Side-chain chemistry at a nanobody interface with an Arthrobacter DUF6504 protein

A surface rich in carboxylates is awkward to bind, because every charge that a partner covers gives up water and needs something in return. The site considered here, on a DUF6504 family protein from Arthrobacter, poses this problem across several strands and loops, where aspartates and glutamates lie among arginines and nonpolar side chains. All structures and binding changes described below are predictions of a computational model rather than experimental observations.

Target sequence: MLDVDERVVVRTTPDGRPLGFEWRDRQYRSTETPLRFYTRRPWWAEQSRIQKGIGPQVLETETWRITASGRGRSAERVFELVRDDADWVLARILG

Starting nanobody: QVQLVETGGGLVQPGGSLRLSCAASGFTISNYSMGWARQVPGKGLEWVSRIFSDGLTSYQDSVKGRFTISRDNAKSTVYLQMNSLKPEDTAVYYCAKRWYIGGTLRILWGQGTQVTVSS

Co-folded model of the target and the binder:
């Protein structure tokens, strides 16, 4: 498991499912159906000075676990891509 | 000791400008995604702008073209230049250090600085 935390360019279906991405000048293609999940945290988690108010009280992070391989017939790896509005972050590599 | 301290808030007329500063200590700001969020009175928190470790920026649609995030790595400071301010920009603005560990977003918040846009 490797924490990465780097912005990446992701190719998606029209409904937002990742198909592949570019990372450190290498193209990766999804080789299995990606899995989507969400994590939620209160805004005030850890040393927060933010007051509660009316409206959204949680941070919601859309995460995709994608099995992908690089160019040619390279070994598959499992990546976690986080969708951050219009941007994507490669958060970690699982295997 | 890791902390973020915001300054530069205040009262300004509609159409005016302010520059917010976020002084960071205890870490190297260029290694992280940094950002600004705001809380309008009585409402939840919303992201305003982000600057990634690679220098790319993003903005909430309502502030695009009016606000500019930047950083000075030598001074360990992140800025938010706010132009063409509107009454709806009135909020407490928070600086944030953002990072992913174990696949989870972690955030360190500053104390906040009040921006009031009023005639």
């Amino acid at each position: 498991m490797l924490d990465v935390d780097e912005r990446v360019v992701v190719r998606t279906t029209p409904d937002g499912r990742p198909l592949g991405f570019e990372w450190r000048d290498r193209q990766y293609r999804s080789t299995e159906t990606p899995l989507r999940f969400y994590t939620r945290r209160p805004w005030w988690a850890e040393q927060s000075r933010i007051q509660k108010g009316i409206g959204p009280q949680v941070l919601e992070t859309e995460t995709w676990r994608i099995t992908a391989s690089g160019r040619g017939r390279s070994a598959e790896r499992v990546f976690e891509l986080v969708r951050d509005d219009a941007d994507w972050v490669l958060a970690r590599i699982l295997g | 000791q890791v902390q973020l301290v915001e300054t530069g808030g205040g009262l300004v007329q509609p159409g005016g400008s302010l520059r917010l500063s976020c002084a960071a200590s205890g870490f190297t700001i260029s290694n992280y995604s940094m950002g600004w969020a705001r809380q309008v009175p009585g409402k939840g928190l919303e992201w305003v702008s982000r600057i990634f470790s690679d220098g790319l920026t993003s903005y909430q649609d309502s502030v695009k073209g009016r606000f500019t995030i930047s950083r000075d790595n030598a001074k360990s400071t992140v800025y938010l230049q706010m132009n063409s301010l509107k009454p709806e920009d009135t909020a407490v603005y928070y600086c944030a250090k953002r990072w992913y560990i174990g696949g989870t977003l972690r955030i360190l918040w500053g104390q906040g600085t009040q921006v009031t846009v009023s005639s």

Residues are numbered sequentially along each chain, not by an antibody scheme. In the starting design, the binder's CDR2 loop faces target R7, D84 and D87, its CDR3 stretches from target D3 to E46, and its framework rests against target W43 and I50. Each mutant is made from the best design so far and compared with it.

The first mutant combines W99H and G102Y in CDR3 and scores below the starting design. Binder W99 originally grazes target D5, while the backbone of G102 hydrogen-bonds to target D3 and R92. The mutant has no reliable pose. A tyrosine may fit poorly where glycine brings the backbone so close, but either mutation could be responsible.

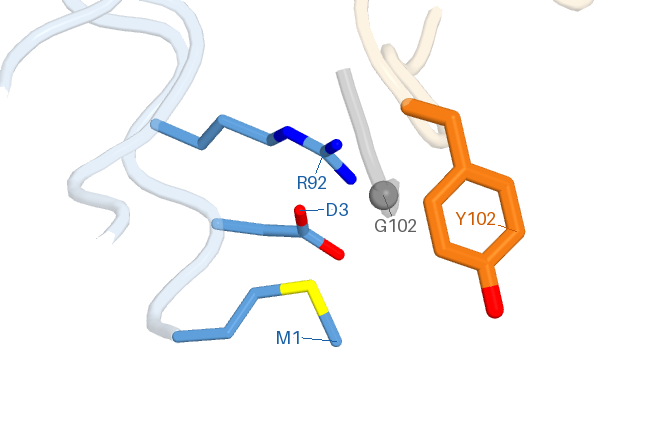
G102Y beside target M1, D3 and R92, with the old side chain in gray, the new one in orange and target residues in blue. Only one of the repeated predictions is pictured each time, with dashes for its possible hydrogen bonds; the text counts only contacts that most of the models share.

R50H, in CDR2, gives a predicted loss. The arginine forms a salt bridge with target D84, whereas the histidine mutant cannot be placed with confidence. Histidine is shorter and mostly neutral, so it probably offers the aspartate neither enough reach nor a countercharge.

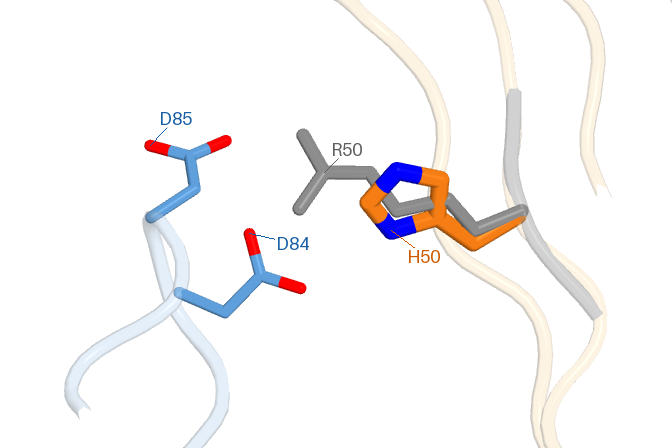
R50H laid onto the earlier design's pose, near target D84 and D85.

With F52W, also in CDR2, the nanobody is expected to be a far stronger binder. The phenylalanine lies against target R7 and D87; tryptophan keeps these neighbours and extends to D84 and V89. Binder Y100 gains a hydrogen bond to target D84, although the framework loses its backbone hydrogen bonds to target I54. The larger ring plausibly covers this stretch of strand more completely, and F52W is carried forward.

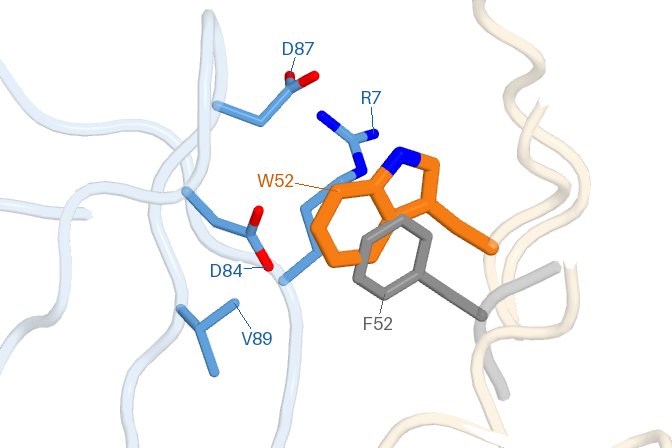
F52W among target R7, D84, D87 and V89.

The R50K mutant outperforms the F52W design in silico and replaces it. Where arginine pairs with target D84, lysine bridges to both D84 and D85, and binder W52 gains a hydrogen bond to target D87. Together with the histidine result, this suggests that the position needs a positive charge, and that lysine places it better for these adjacent aspartates.

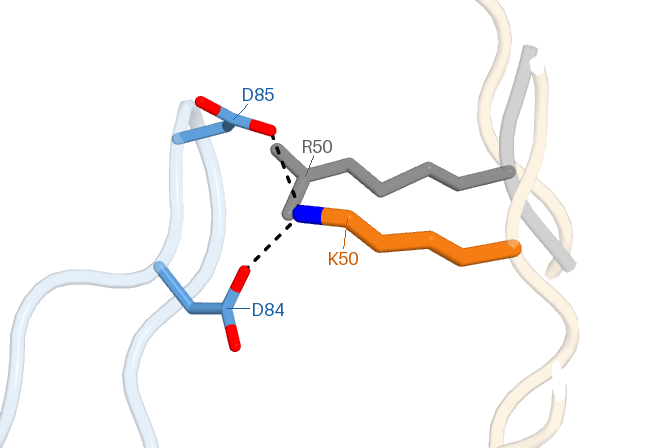
R50K beside target D84 and D85.

Pairing L105Y with R106T in CDR3 produces a large predicted loss. Binder L105 only brushes target R41 and L59, but R106 forms a salt bridge with target E46, despite lying near the positive R41. No dependable complex emerges for the mutant. Loss of that bridge is a reasonable explanation, though the added bulk at position 105 may also contribute.

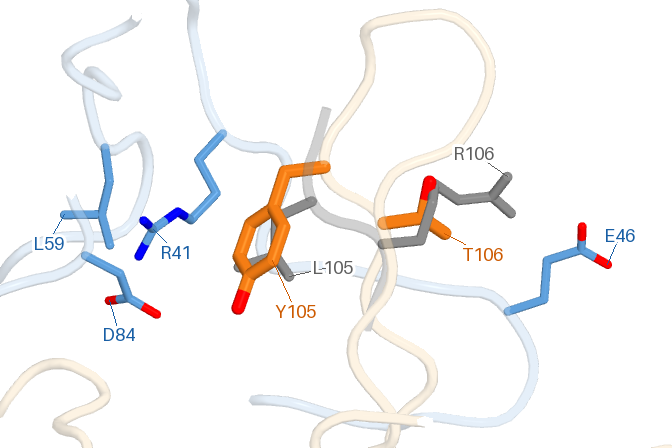
L105Y and R106T with target R41, E46, L59 and D84.

L56Y in CDR2 and I101R in CDR3 together score above the best design so far, and both are kept. Their own contacts hardly change: tyrosine rests on target R7 as leucine does, and position 101 remains at the edge of target D3. Elsewhere, binder S58 gains a hydrogen bond to target D87 as W52 loses one, and the binder's L45 backbone bonds to target Q57. An aromatic face suits arginine and a positive charge suits an acidic neighbourhood, but neither mutation can be credited alone.

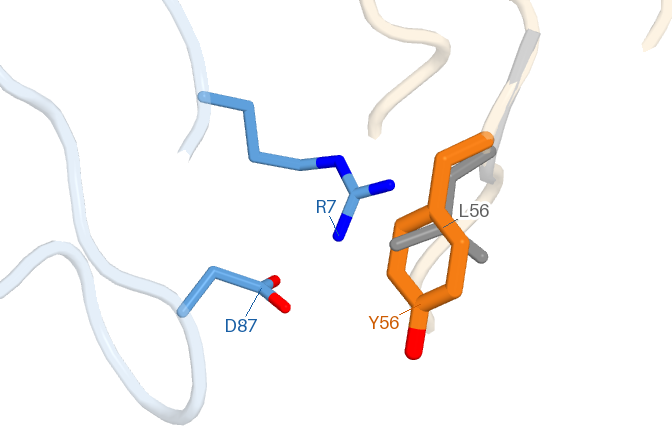
L56Y near target R7 and D87.

For the CDR2 pair W52N and Y56K, predicted binding is far weaker. Both original rings lie against target R7, with the tryptophan also covering D84, D87 and V89, and the mutant's placement is uncertain. Asparagine offers much less surface and lysine brings a like charge toward R7, so lost packing and repulsion may both be involved.

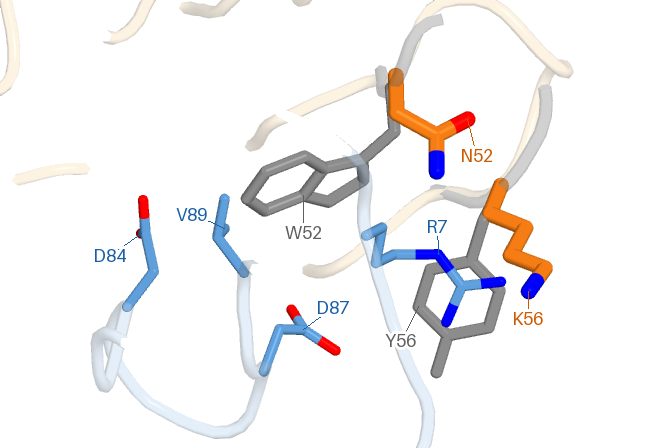
W52N and Y56K laid onto the earlier design's pose, with target R7, D84, D87 and V89.

A mutant carrying G103W and T104W in CDR3 underperforms in silico. Binder W103 settles against target F37, T39, T63, E80 and R92, in a region that glycine only skims, while position 104 keeps target R41 but gives up T39. The framework loses contacts with target Q57 and I54. The new packing does not explain the loss, although accommodating such large rings may disturb the fit elsewhere.

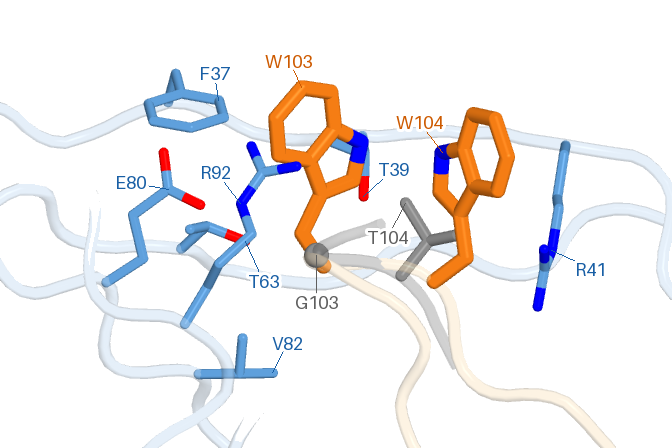
G103W and T104W among target F37, T39, R41, T63, E80, V82 and R92.

D54S in CDR2, combined with R98T in CDR3, scores far below the best design so far. Binder D54 pairs with target R7, and binder R98 with target D84. Short, neutral side chains can preserve neither salt bridge, and no trustworthy pose is found. The missing charges probably matter, but this mutant cannot separate their contributions.

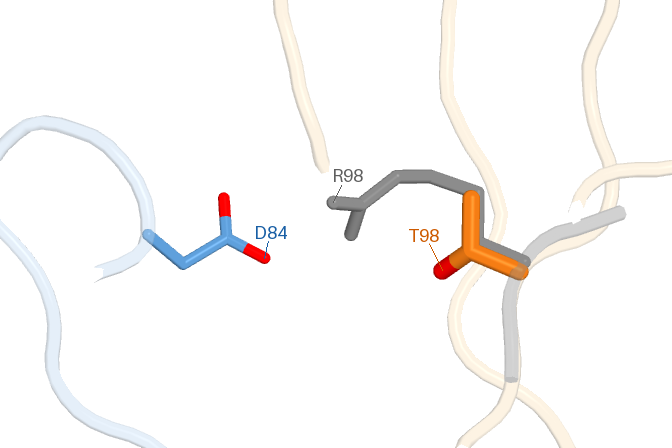
R98T laid onto the earlier design's pose, beside target D84.

With R98E and R106G, the design is expected to be a much weaker binder. These CDR3 arginines pair with target D84 and E46, respectively, and the mutant has no well-defined binding mode. Glutamate would set one carboxylate against another, while glycine removes the partner of E46 and may loosen the loop.

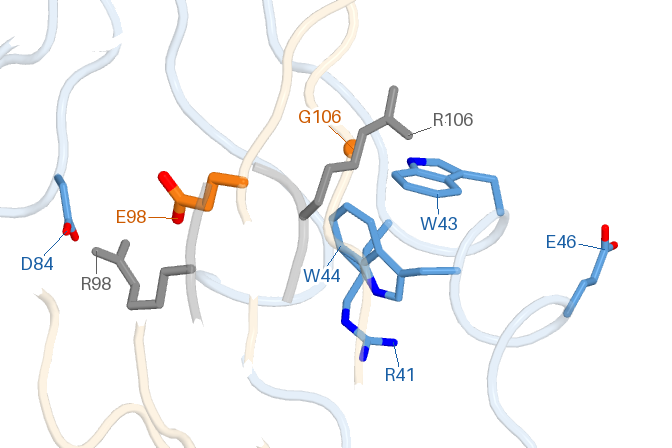
R98E and R106G with target R41, W43, W44, E46 and D84.

S58H, in CDR2, leaves predicted binding about the same. The serine's hydrogen bond to target D87 gives way to histidine packing against D85, and binder W52 regains its own hydrogen bond to D87. These exchanges, with small shifts in packing elsewhere, appear to cancel. Serine stays.

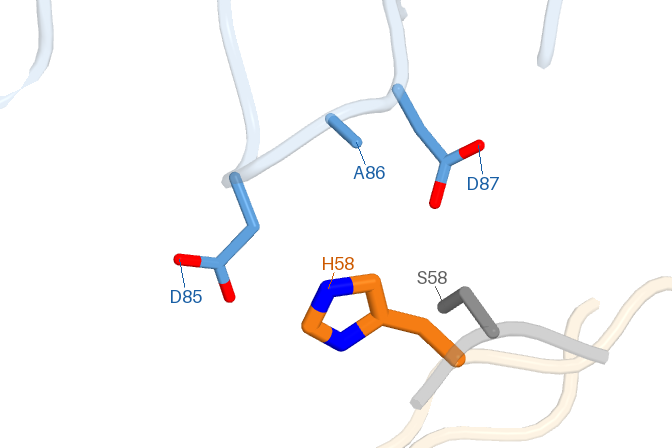
S58H beside target D85, A86 and D87.

The CDR3 mutant L108I scores roughly level with the best design so far and is not retained. Leucine makes only glancing contact with target E46 and Q47, and isoleucine with E46. Moving a methyl branch at so peripheral a position seems to matter little, even though the framework hydrogen bond to target Q57 disappears.

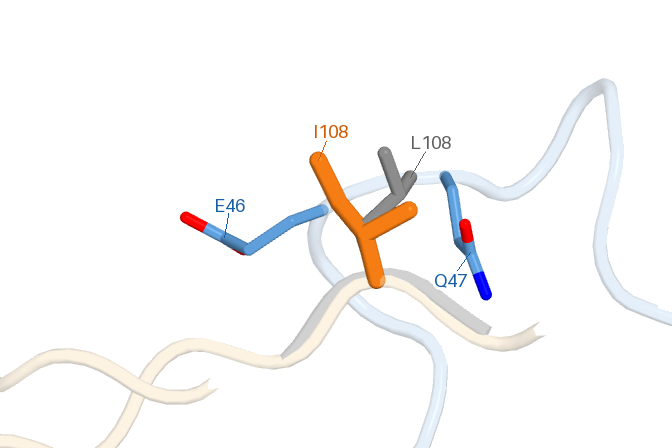
L108I near target E46 and Q47.

D54Y brings a large predicted loss. The tyrosine still lies against target R7, but the aspartate's salt bridge is gone, and the only other contact lost is between binder L105 and target L59. This single mutation suggests that position 54 contributes through its charge. With binder W52 and Y56 already beside R7, another ring apparently cannot replace a counterion.

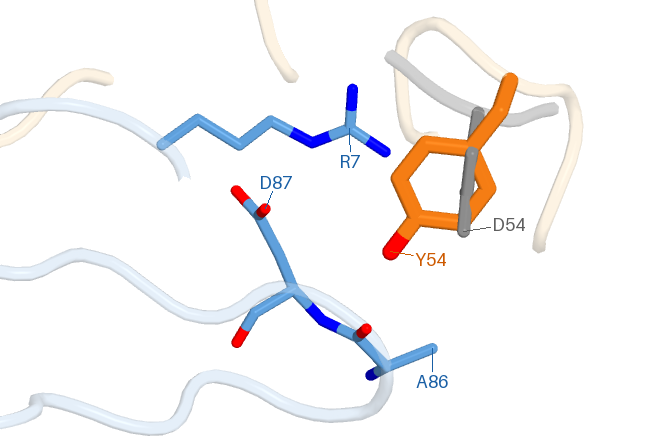
D54Y with target R7, A86 and D87, the old binder laid onto the new pose.

R98H together with G103S underperforms by a wide margin in silico. Binder R98 pairs with target D84, and G103 lies just within reach of target residues including E80, A91 and R92. The mutant cannot be positioned reliably. Histidine is probably a poor partner for the aspartate, though serine may also restrict the shape of the loop.

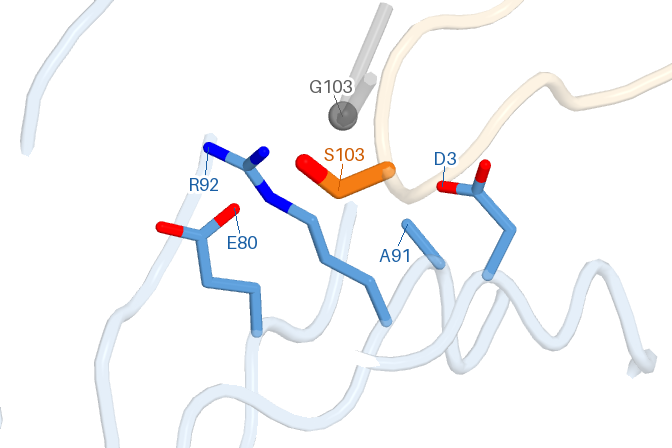
G103S laid onto the earlier design's pose, near target D3, E80, A91 and R92.

When R101D accompanies R106K, predicted binding is weaker. Binder position 101, previously in marginal contact with target D3, now puts a like charge close to it. Lysine at 106 only grazes target E46, losing the arginine's salt bridge and its packing against target R41. Either change could account for the result, and keeping a charge evidently does not guarantee keeping its contact.

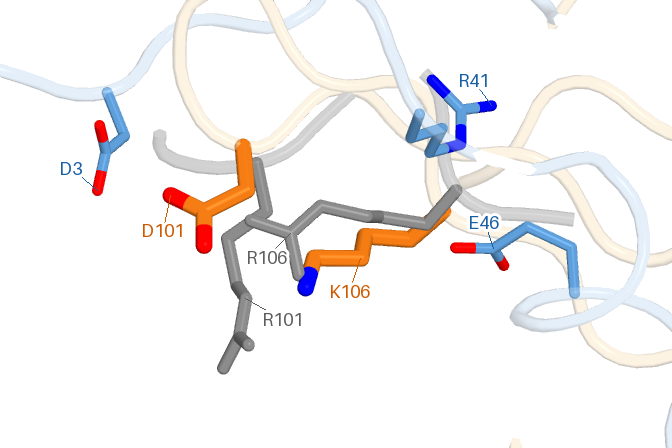
R101D and R106K with target D3, R41 and E46.

The combination of R98G and Y100R is expected to be a far weaker binder. Binder Y100 lies across target D5, V82, V89 and A91 and hydrogen-bonds to D84, the same aspartate that binder R98 engages. The mutant yields no credible pose. An arginine at 100 is probably ill suited to this largely nonpolar patch, and it does not rescue a design lacking the one at 98.

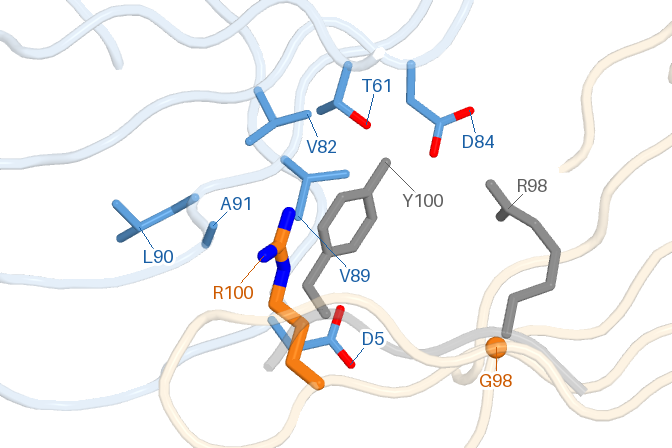
R98G and Y100R laid onto the earlier design's pose, with target residues including D5, V82, D84, V89 and A91.

K50R and W52F, which restore the starting residues at these positions, score below the best design so far. The arginine bridges target D84 and D87 instead of D84 and D85, and the phenylalanine no longer covers D84 or V89. This agrees with the earlier single mutations, which favor lysine and tryptophan separately.

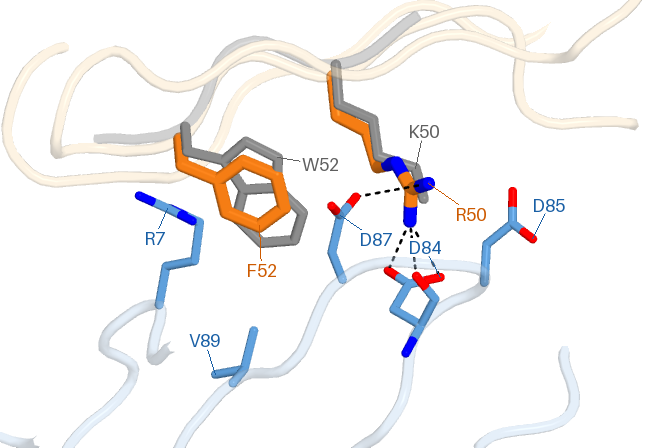
K50R and W52F among target R7, D84, D85, D87 and V89.

K50S makes predicted binding much weaker. The lysine's salt bridges to target D84 and D85 vanish, serine finds no lasting partner, and the nanobody shifts, losing the backbone hydrogen bond from its Y100 to target D5. Across serine, histidine, arginine and lysine, the simplest reading is that position 50 needs a long, positively charged side chain.

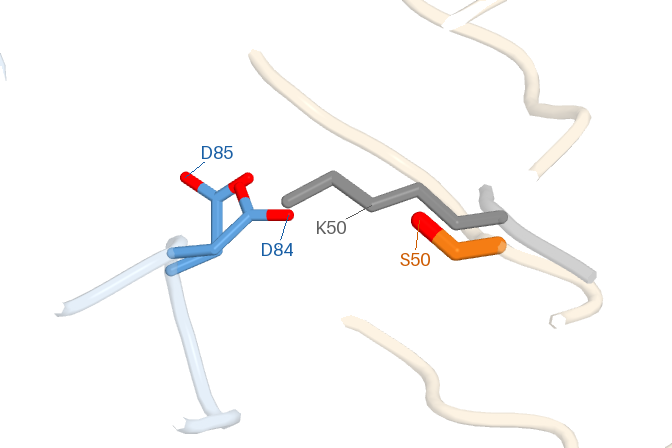
K50S beside target D84 and D85.

The best design overall carries R50K, F52W, L56Y and I101R. Its interface is modelled with confidence, and it is expected to be a far stronger binder than the starting nanobody.

Final sequence: QVQLVETGGGLVQPGGSLRLSCAASGFTISNYSMGWARQVPGKGLEWVSKIWSDGYTSYQDSVKGRFTISRDNAKSTVYLQMNSLKPEDTAVYYCAKRWYRGGTLRILWGQGTQVTVSS

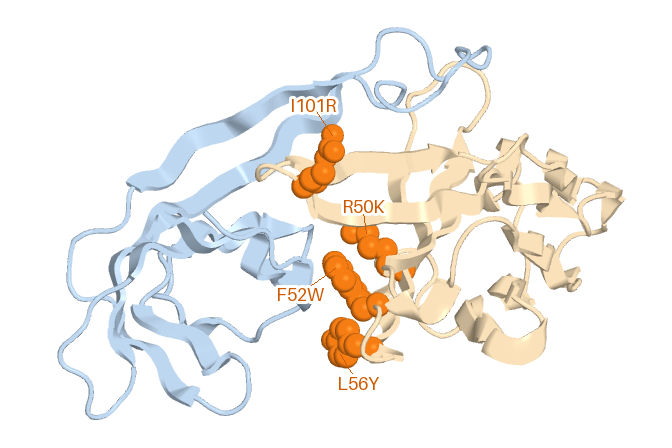
The whole final complex, with the target in pale blue, the binder in pale orange and the side chains that differ from the start as orange spheres.

The predictions favor a binder that answers this target's charges individually and sets aromatic rings alongside them. The clearest evidence, from single mutations, concerns CDR2: lysine at 50 for target D84 and D85, tryptophan at 52 across target R7, D84, D87 and V89, and aspartate at 54 opposite target R7. Tyrosine at 56 and arginine at 101 are favored as a pair.

In CDR3, the predictions support keeping R98 for target D84, Y100 over target V82, V89 and A91, and R106 for target E46, although each is tested only in company with another mutation. The binder's framework residues L45, W47 and W109 rest against target W43 but remain untested, while positions 58 and 108 tolerate the substitutions tried. The changes to avoid are those that remove a salt bridge, even in exchange for packing, or that shrink the ring at 52. Less certainly, the predictions also disfavor acidic side chains facing target D3 or D84, and bulky ones at binder positions 102 to 105.